The target is a Mov34/MPN/PAD-1 family protein from Cyanophyceae.

Target sequence: MLVLTAAQLGQLITQAQNSYPEECCGLLLGHGKTVEQIWPTANSWTLEFSQAMPELLSSEPQFQSRRDRFAIAPREILQAQKFARTAGLAIIGIYHSHPDHPAVPSEYDRAIAWDIYSYLILSVENHQVTTYRSWVLTGDRQFQEETLQIQPSQSRTL

Starting minibinder: VSYEEGEEVRILREFIDPVSGRPAALIEITDEEGDKMRLPAFLVYDPKTGKRFLISSGMAHALR

Modelled complex:
Amino acid sequence: MLVLTAAQLGQLITQAQNSYPEECCGLLLGHGKTVEQIWPTANSWTLEFSQAMPELLSSEPQFQSRRDRFAIAPREILQAQKFARTAGLAIIGIYHSHPDHPAVPSEYDRAIAWDIYSYLILSVENHQVTTYRSWVLTGDRQFQEETLQIQPSQSRTL
Amino acid sequence: VSYEEGEEVRILREFIDPVSGRPAALIEITDEEGDKMRLPAFLVYDPKTGKRFLISSGMAHALR
């Protein structure tokens, strides 16, 4: 069960809507399954990555872009890890948005995933976030939906 | 310009991920202050360009 506050969810919704029609992305910093800090990142996807990953494409090859893919630069991951280390947090999840597609992991999302993270996906339709769902990779490398709990932002209940 | 200056991505060891059967590597990211992070990544080779790429849970990097 992944836990967010309403304020944290609001940050994600704002970023996803502002990035439309491109995918937004970032990291979730926290302790256990409780998110303490949203770490937004730039979507650094390039055409060079599209050329290199044909085995990760759908059976219907398409031009790939930041509209249907995301990438996080190594420097942003390292900076998040440095902050997390000093704050007593860990990188516990990764989030991204799906412009005009459901909040369900793609084959690409599954192919690049590791089993130590929660994957929070926000569906954005016509500049509006309509759904958001959390996912975890099982031992057979299949995504299973994770319960997402939204807590009040002013509450001391975690 | 000095873009990406002070950041290094290095392969420490290559292996076949036993779960997926895909080529993978343990990599190390180092900044100019000497701070380091190690993580596993999938190793993807593009035969058309001869370039290799690292991908891990959204992280992506083209190897030189």
């Amino acid at each position: 069960m992944l836990v967010l506050t309403a304020a944290q969810l609001g940050q994600l919704i704002t970023q996803a809507q502002n990035s439309y029609p491109e995918e937004c992305c970032g990291l979730l910093l926290g302790h256990g399954k409780t998110v303490e800090q949203i770490w937004p990142t730039a979507n650094s996807w390039t055409l060079e990555f599209s050329q290199a990953m044909p085995e990760l494409l759908s059976s219907e090859p398409q031009f790939q872009s930041r509209r249907d893919r995301f990438a996080i630069a190594p420097r942003e991951i390292l900076q998040a890890q440095k902050f997390a280390r000093t704050a007593g947090l860990a990188i516990i999840g990764i989030y991204h948005s799906h412009p005009d597609h459901p909040a369900v992991p793609s084959e690409y999302d599954r192919a690049i995933a590791w089993d130590i993270y929660s994957y929070l996906i926000l569906s954005v339709e016509n500049h509006q976030v309509t759904t958001y769902r959390s996912w975890v990779l099982t031992g057979d490398r299949q995504f299973q939906e994770e319960t997402l709990q939204i807590q009040p932002s002013q509450s001391r209940t975690l | 310009v000095s873009y990406e200056e002070g950041e290094e991505v290095r392969i420490l060891r290559e292996f076949i991920d036993p779960v997926s059967g895909r080529p993978a590597a343990l990599i190390e990211i180092t900044d100019e202050e000497g701070d380091k992070m190690r993580l596993p990544a999938f190793l993807v080779y593009d035969p058309k360009t001869g370039k290799r790429f690292l991908i891990s849970s959204g992280m992506a990097h083209a190897l030189r």

All structures and effects described here are computed predictions, untested by experiment.

The first step makes the binder substitutions D35N and G58N. D35 forms a salt bridge with target K82, and the loop residue G58 shares a backbone hydrogen bond with target I72. Computed binding goes down sharply, so the starting design remains the parent, the best design so far. The variant cannot be placed reliably on the target. Losing the charge or crowding the glycine's position could each be responsible.

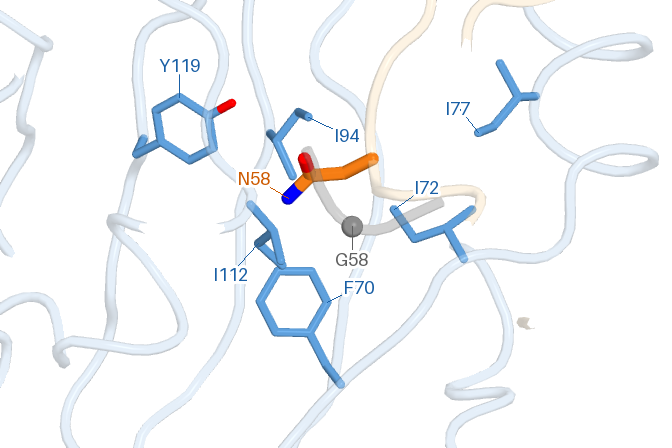
G58N near target I72, I77 and I112, with the old residue gray, the new one orange and target residues blue. These views use one predicted model apiece and draw its polar contacts as dashes; only those that persist from model to model count as bonds in the text.

Next comes D17E, in strand 2, where the aspartate only grazes target W114. The variant ranks far higher and becomes the parent. E17 lies against W114, as do binder F15 and A24, although binder S56 loses its hydrogen bond to that residue. Binder V19 also reaches target D140. The longer side chain may help this parent settle around the tryptophan.

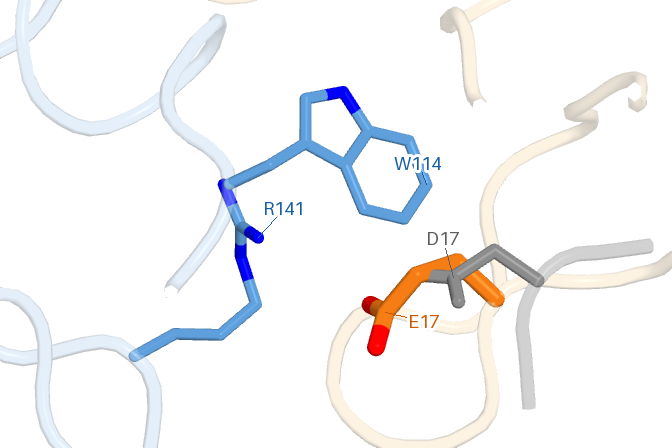
D17E beside target W114 and R141.

P40V replaces a strand 4 proline that rests on target W114. It is predicted to impair binding severely and is dropped. Valine still touches the ring, but the contacts just gained by binder F15, V19 and A24 disappear. A side chain that branches next to the backbone may fit this spot poorly.

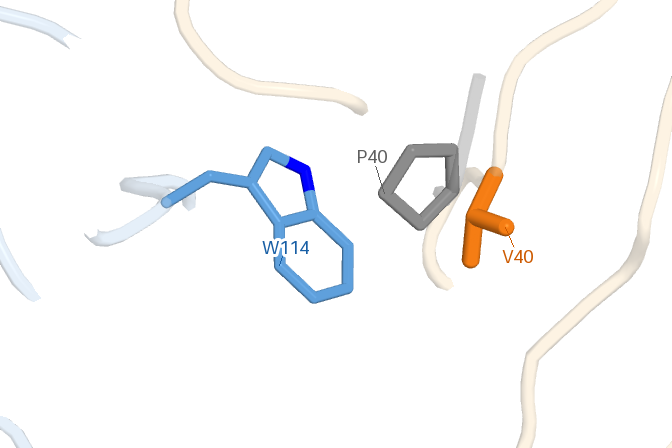
P40V beside target W114.

The following step pairs M37I with S56M. M37 contacts I77, L78 and Q81 on a target helix, while S56 skims target I112 and W114. The pair ranks far lower, and the parent stays. I37 no longer reaches I77, M56 makes little contact, and binder S57 loses interactions with target W114 and Y117. Either shorter reach at 37 or added bulk at 56 could explain the drop.

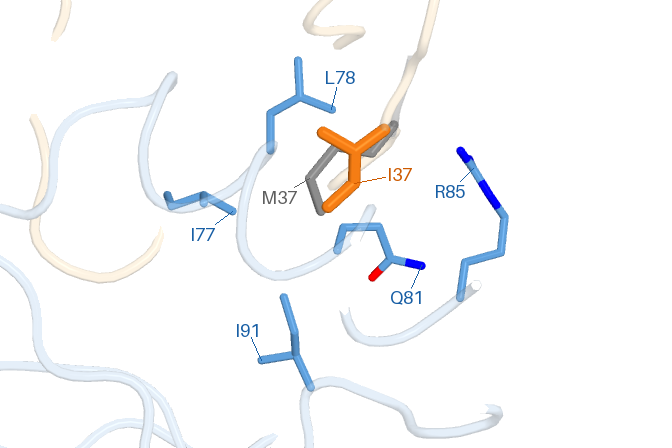
M37I near target I77, L78 and Q81.

F42W enlarges a strand 4 ring that sits against target I112, W114 and R141. This variant is predicted to bind more weakly and is set aside. W42 keeps those neighbors and adds hydrogen bonds to the target backbone at A111 and I112, but binder F15 loses W114. The larger ring may disturb nearby packing by more than its hydrogen bonds repay.

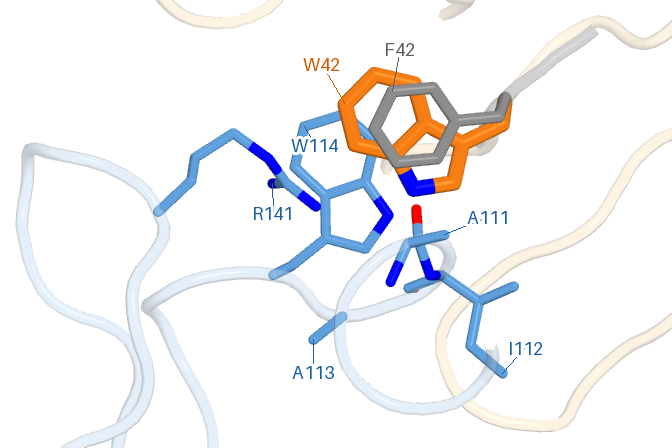
F42W among target A111, I112, W114 and R141.

L39M and V44T also alter strand 4. L39 has no lasting target contact, and V44 brushes target A52, E55 and L56. Computed binding is essentially unchanged, so neither is kept. M39 grazes target I77, while T44 contacts A52 and hydrogen-bonds to its backbone. That bond may merely replace one to water.

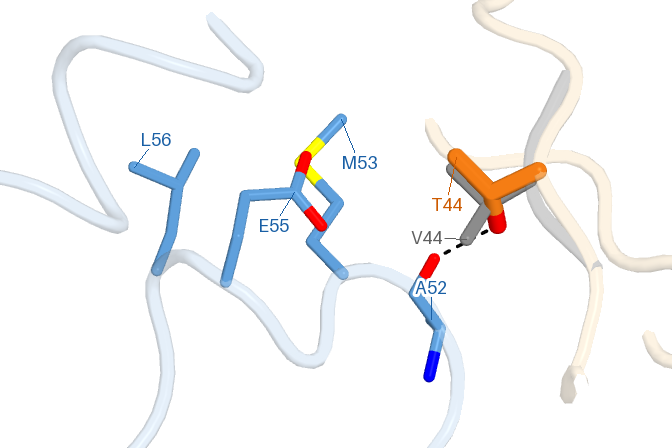
V44T near target A52, E55 and L56.

In strand 2, E7V replaces a glutamate that lies against target R75 without forming a salt bridge. The substitution is predicted to improve binding and joins the parent. V7 keeps the contact, and the backbone of binder E5 gains a hydrogen bond to R75. Valine favors strands and plausibly suits the nonpolar stem of the arginine.

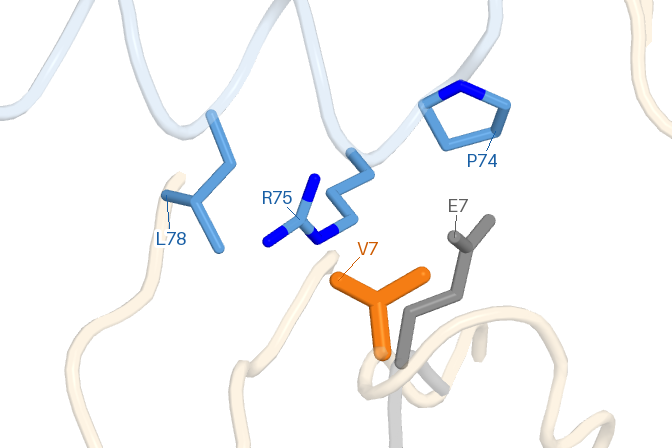
E7V near target P74, R75 and L78.

F15I removes a strand 2 aromatic ring that leans on target W114. The variant ranks level with the parent and is not adopted. I15 makes no persistent target contact, while binder E17 gains a salt bridge to target R141. Either the ring contributes little or the new bridge offsets its loss.

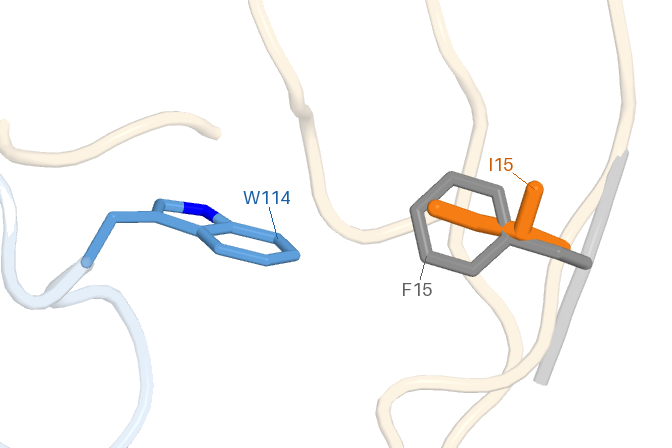
F15I beside target W114.

V44I lengthens a valine that, in this parent, touches target M53 and L56. Predicted binding holds steady, and valine stays. Isoleucine meets the same residues, so its extra carbon apparently finds nothing more to cover.

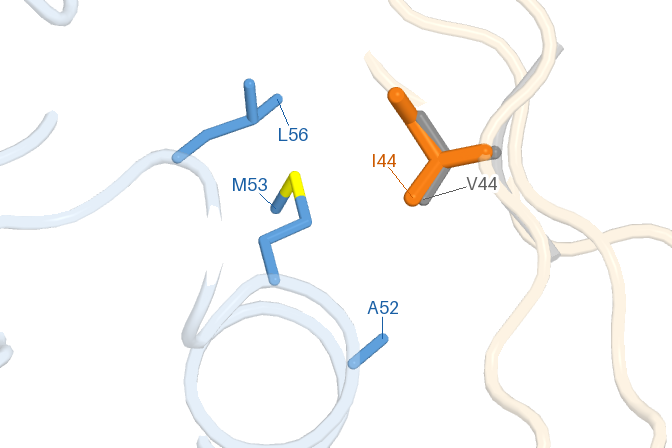
V44I near target A52, M53 and L56.

The next step combines I55F in strand 5 with A62V in strand 6. I55 contacts target M53 and I112, whereas A62 scarcely reaches target E48 and F49. Computed binding goes up, and both enter the parent. F55 retains the old contacts and adds target F49, A52, L56 and Y108, while V62 settles against E48 and F49. Elsewhere, binder E5 and E17 form salt bridges with target R75 and R141, respectively. Fuller coverage of a largely hydrophobic helical surface probably helps, though the share of each substitution is unknown.

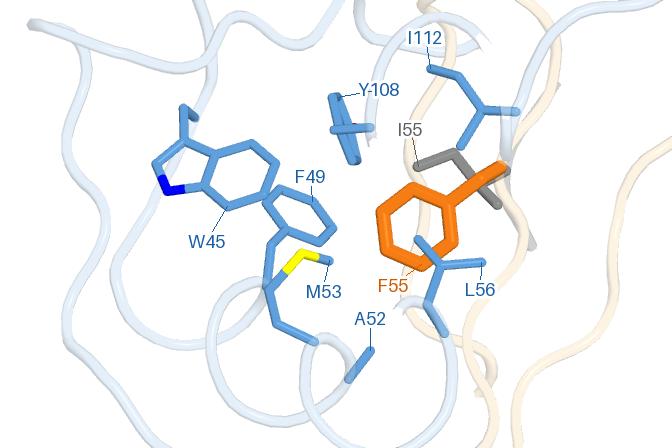
I55F among target F49, A52, M53, L56, Y108 and I112.

E17D, a return to the starting residue, comes with D46N. E17 touches target W114 and pairs with target R141, and D46 grazes target Q51. The ranking hardly moves, leaving the parent in place. D17 keeps W114 but loses the salt bridge, and N46 hydrogen-bonds to the backbone of Q51. Given the large earlier effect of D17E, either N46 compensates or this parent depends less on the longer side chain.

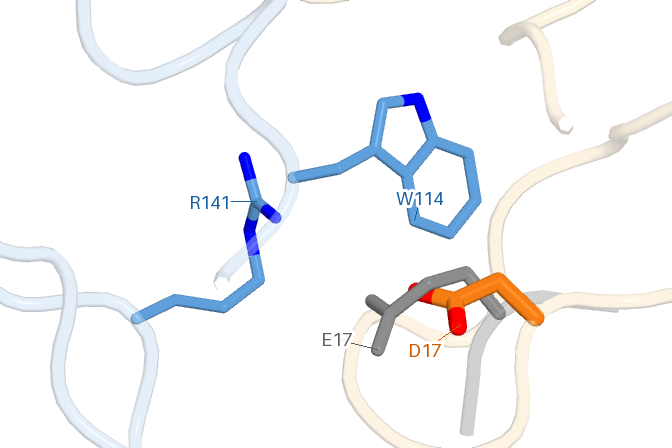
E17D beside target W114 and R141.

S20Y and E33W put aromatic rings into binder loops. S20 has only marginal contact with target R141, while E33 forms a salt bridge with target K82. The variant is predicted to bind about as tightly as the parent and is not kept. Y20 hydrogen-bonds to target R110 and lies against target A111 and R141, but W33 gives up the bridge and binder R22 leaves A111. Gains and losses may cancel.

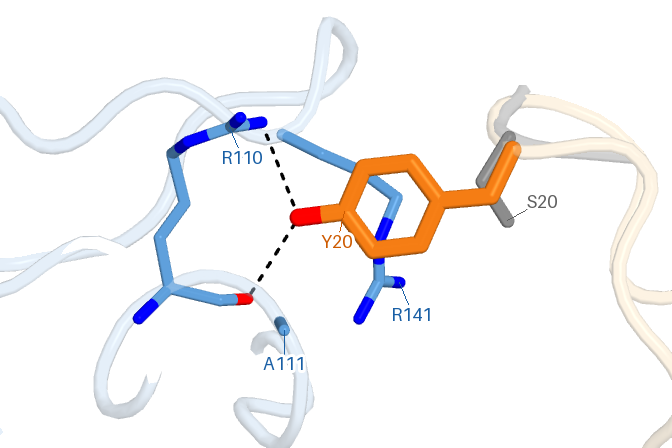
S20Y near target R110, A111 and R141.

Another step joins F42Y to S57G. F42 contacts target A111, I112, W114 and R141. The loop residue S57 hydrogen-bonds to target I112, W114 and Y119 and touches target Y117. Computed binding shows no real change, and the parent stands. Y42 gains a hydrogen bond to R141, while G57 retains only the backbone bond to I112. The serine side chain may be dispensable, or the tyrosine may make up for it.

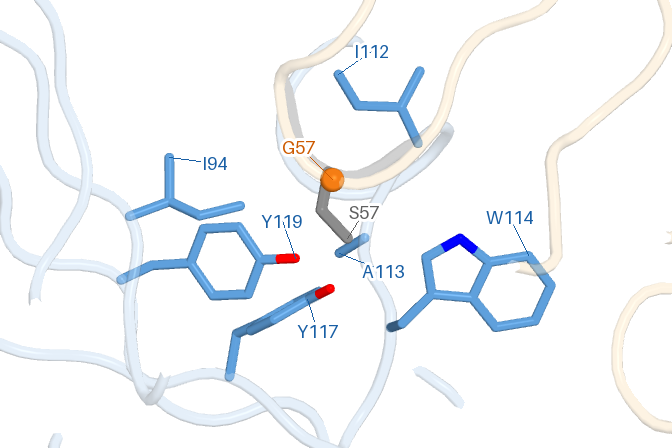
S57G among target I112, W114, Y117 and Y119.

T49S trims a loop threonine that hardly meets target Q51. It ranks about the same and is not carried forward. Serine makes equally slight contact, suggesting that the missing methyl group does little at this edge.

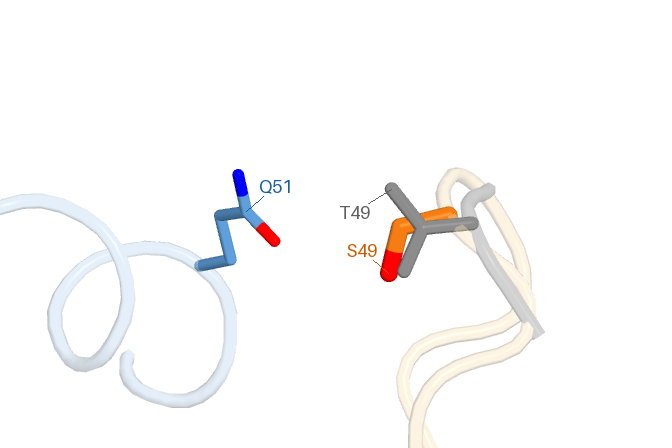
T49S beside target Q51.

K36Y and P40W add bulk to strand 4. The backbone of K36 hydrogen-bonds to target R85, and P40 now both rests on target W114 and bonds to it through its backbone. The pair is predicted to leave binding much as it was, and neither is retained. Both new residues preserve those interactions, although binder F15 and A24 lose W114. Those losses also accompanied P40V, so they alone are unlikely to explain its drop.

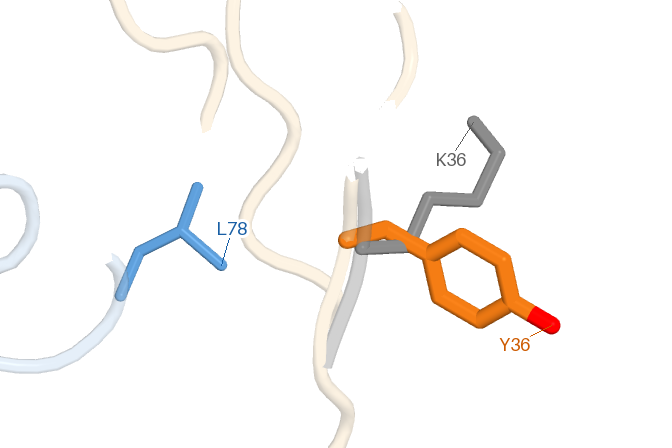
K36Y near target L78.

R22K and T30I change strand 3. R22 touches target A111 and hydrogen-bonds to its backbone, but sits near the like charge of target R141. T30 skims target L78. With computed binding about level, the parent is kept. K22 only brushes target E55, L56 and S58, and I30 remains peripheral. Relief from repulsion may balance the lost hydrogen bond.

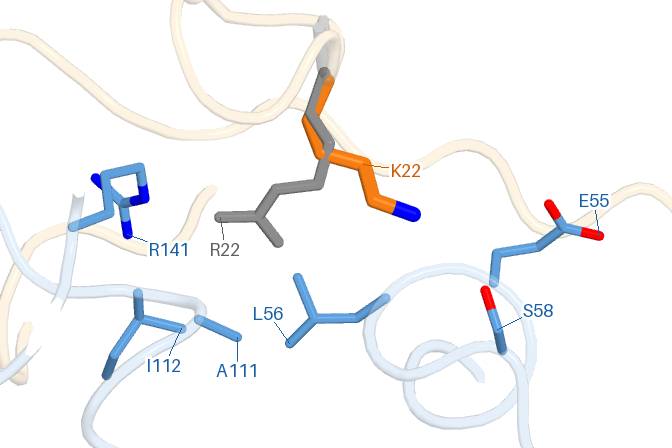
R22K with target E55, L56, A111 and R141.

V44I is then tried in the parent that carries F55, where V44 contacts target A52, E55 and L56. The ranking is again practically unchanged, and valine remains. I44 keeps A52 and L56, while binder R22 shifts from target A111 to L56. This position seems to accept either branched side chain.

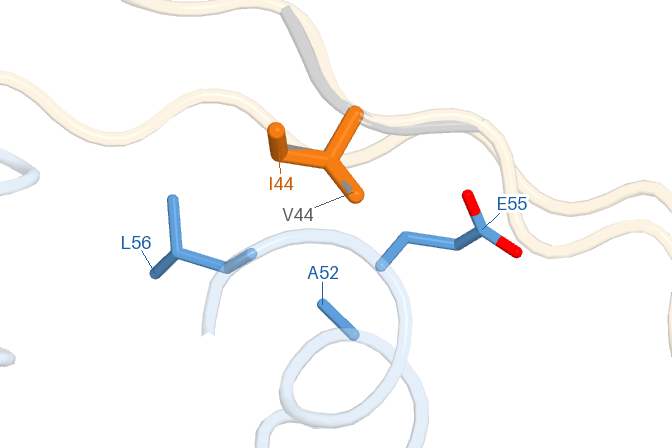
V44I near target A52, E55 and L56.

The best design overall carries E7V, D17E, I55F and A62V. It ranks far higher than the start, and its interface is predicted with confidence.

Final sequence: VSYEEGVEVRILREFIEPVSGRPAALIEITDEEGDKMRLPAFLVYDPKTGKRFLFSSGMAHVLR

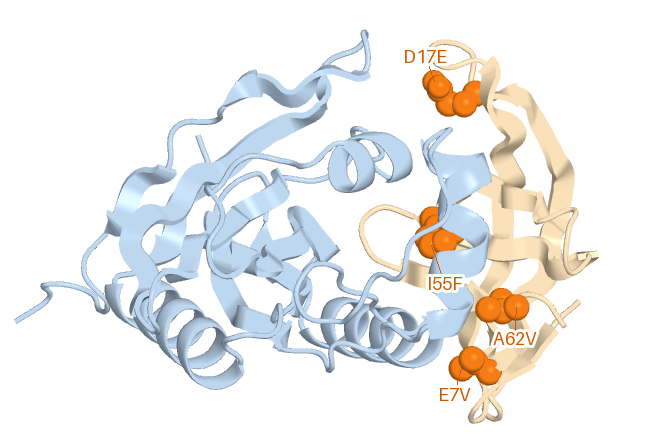
The final complex, with the target pale blue, the binder pale orange and side chains that differ from the start as orange spheres.

The predictions favor a binder that covers the target's hydrophobic patch around F49, M53, L56 and I112, with phenylalanine at binder position 55 and valine at 62 together, alongside binder F53. Around target W114, they favor glutamate at 17, at least in the starting context, with proline at 40 and phenylalanine at 42. Tryptophan at 40 and tyrosine at 42 are tolerated in the pairs tried. Along the target helix from P74 to K82, the preferred design has valine at 7, a long, flexible methionine at 37 and an acid at 35. Its loop at 57 and 58 makes backbone hydrogen bonds to target I112 and I72.

The predictions argue against valine at 40, tryptophan at 42, and the pairs D35N with G58N and M37I with S56M. Variants that add hydrogen bonds at binder positions 20, 44 or 46 bring no net computed gain, whereas the higher-ranking variants mostly extend close packing over the target's nonpolar surfaces.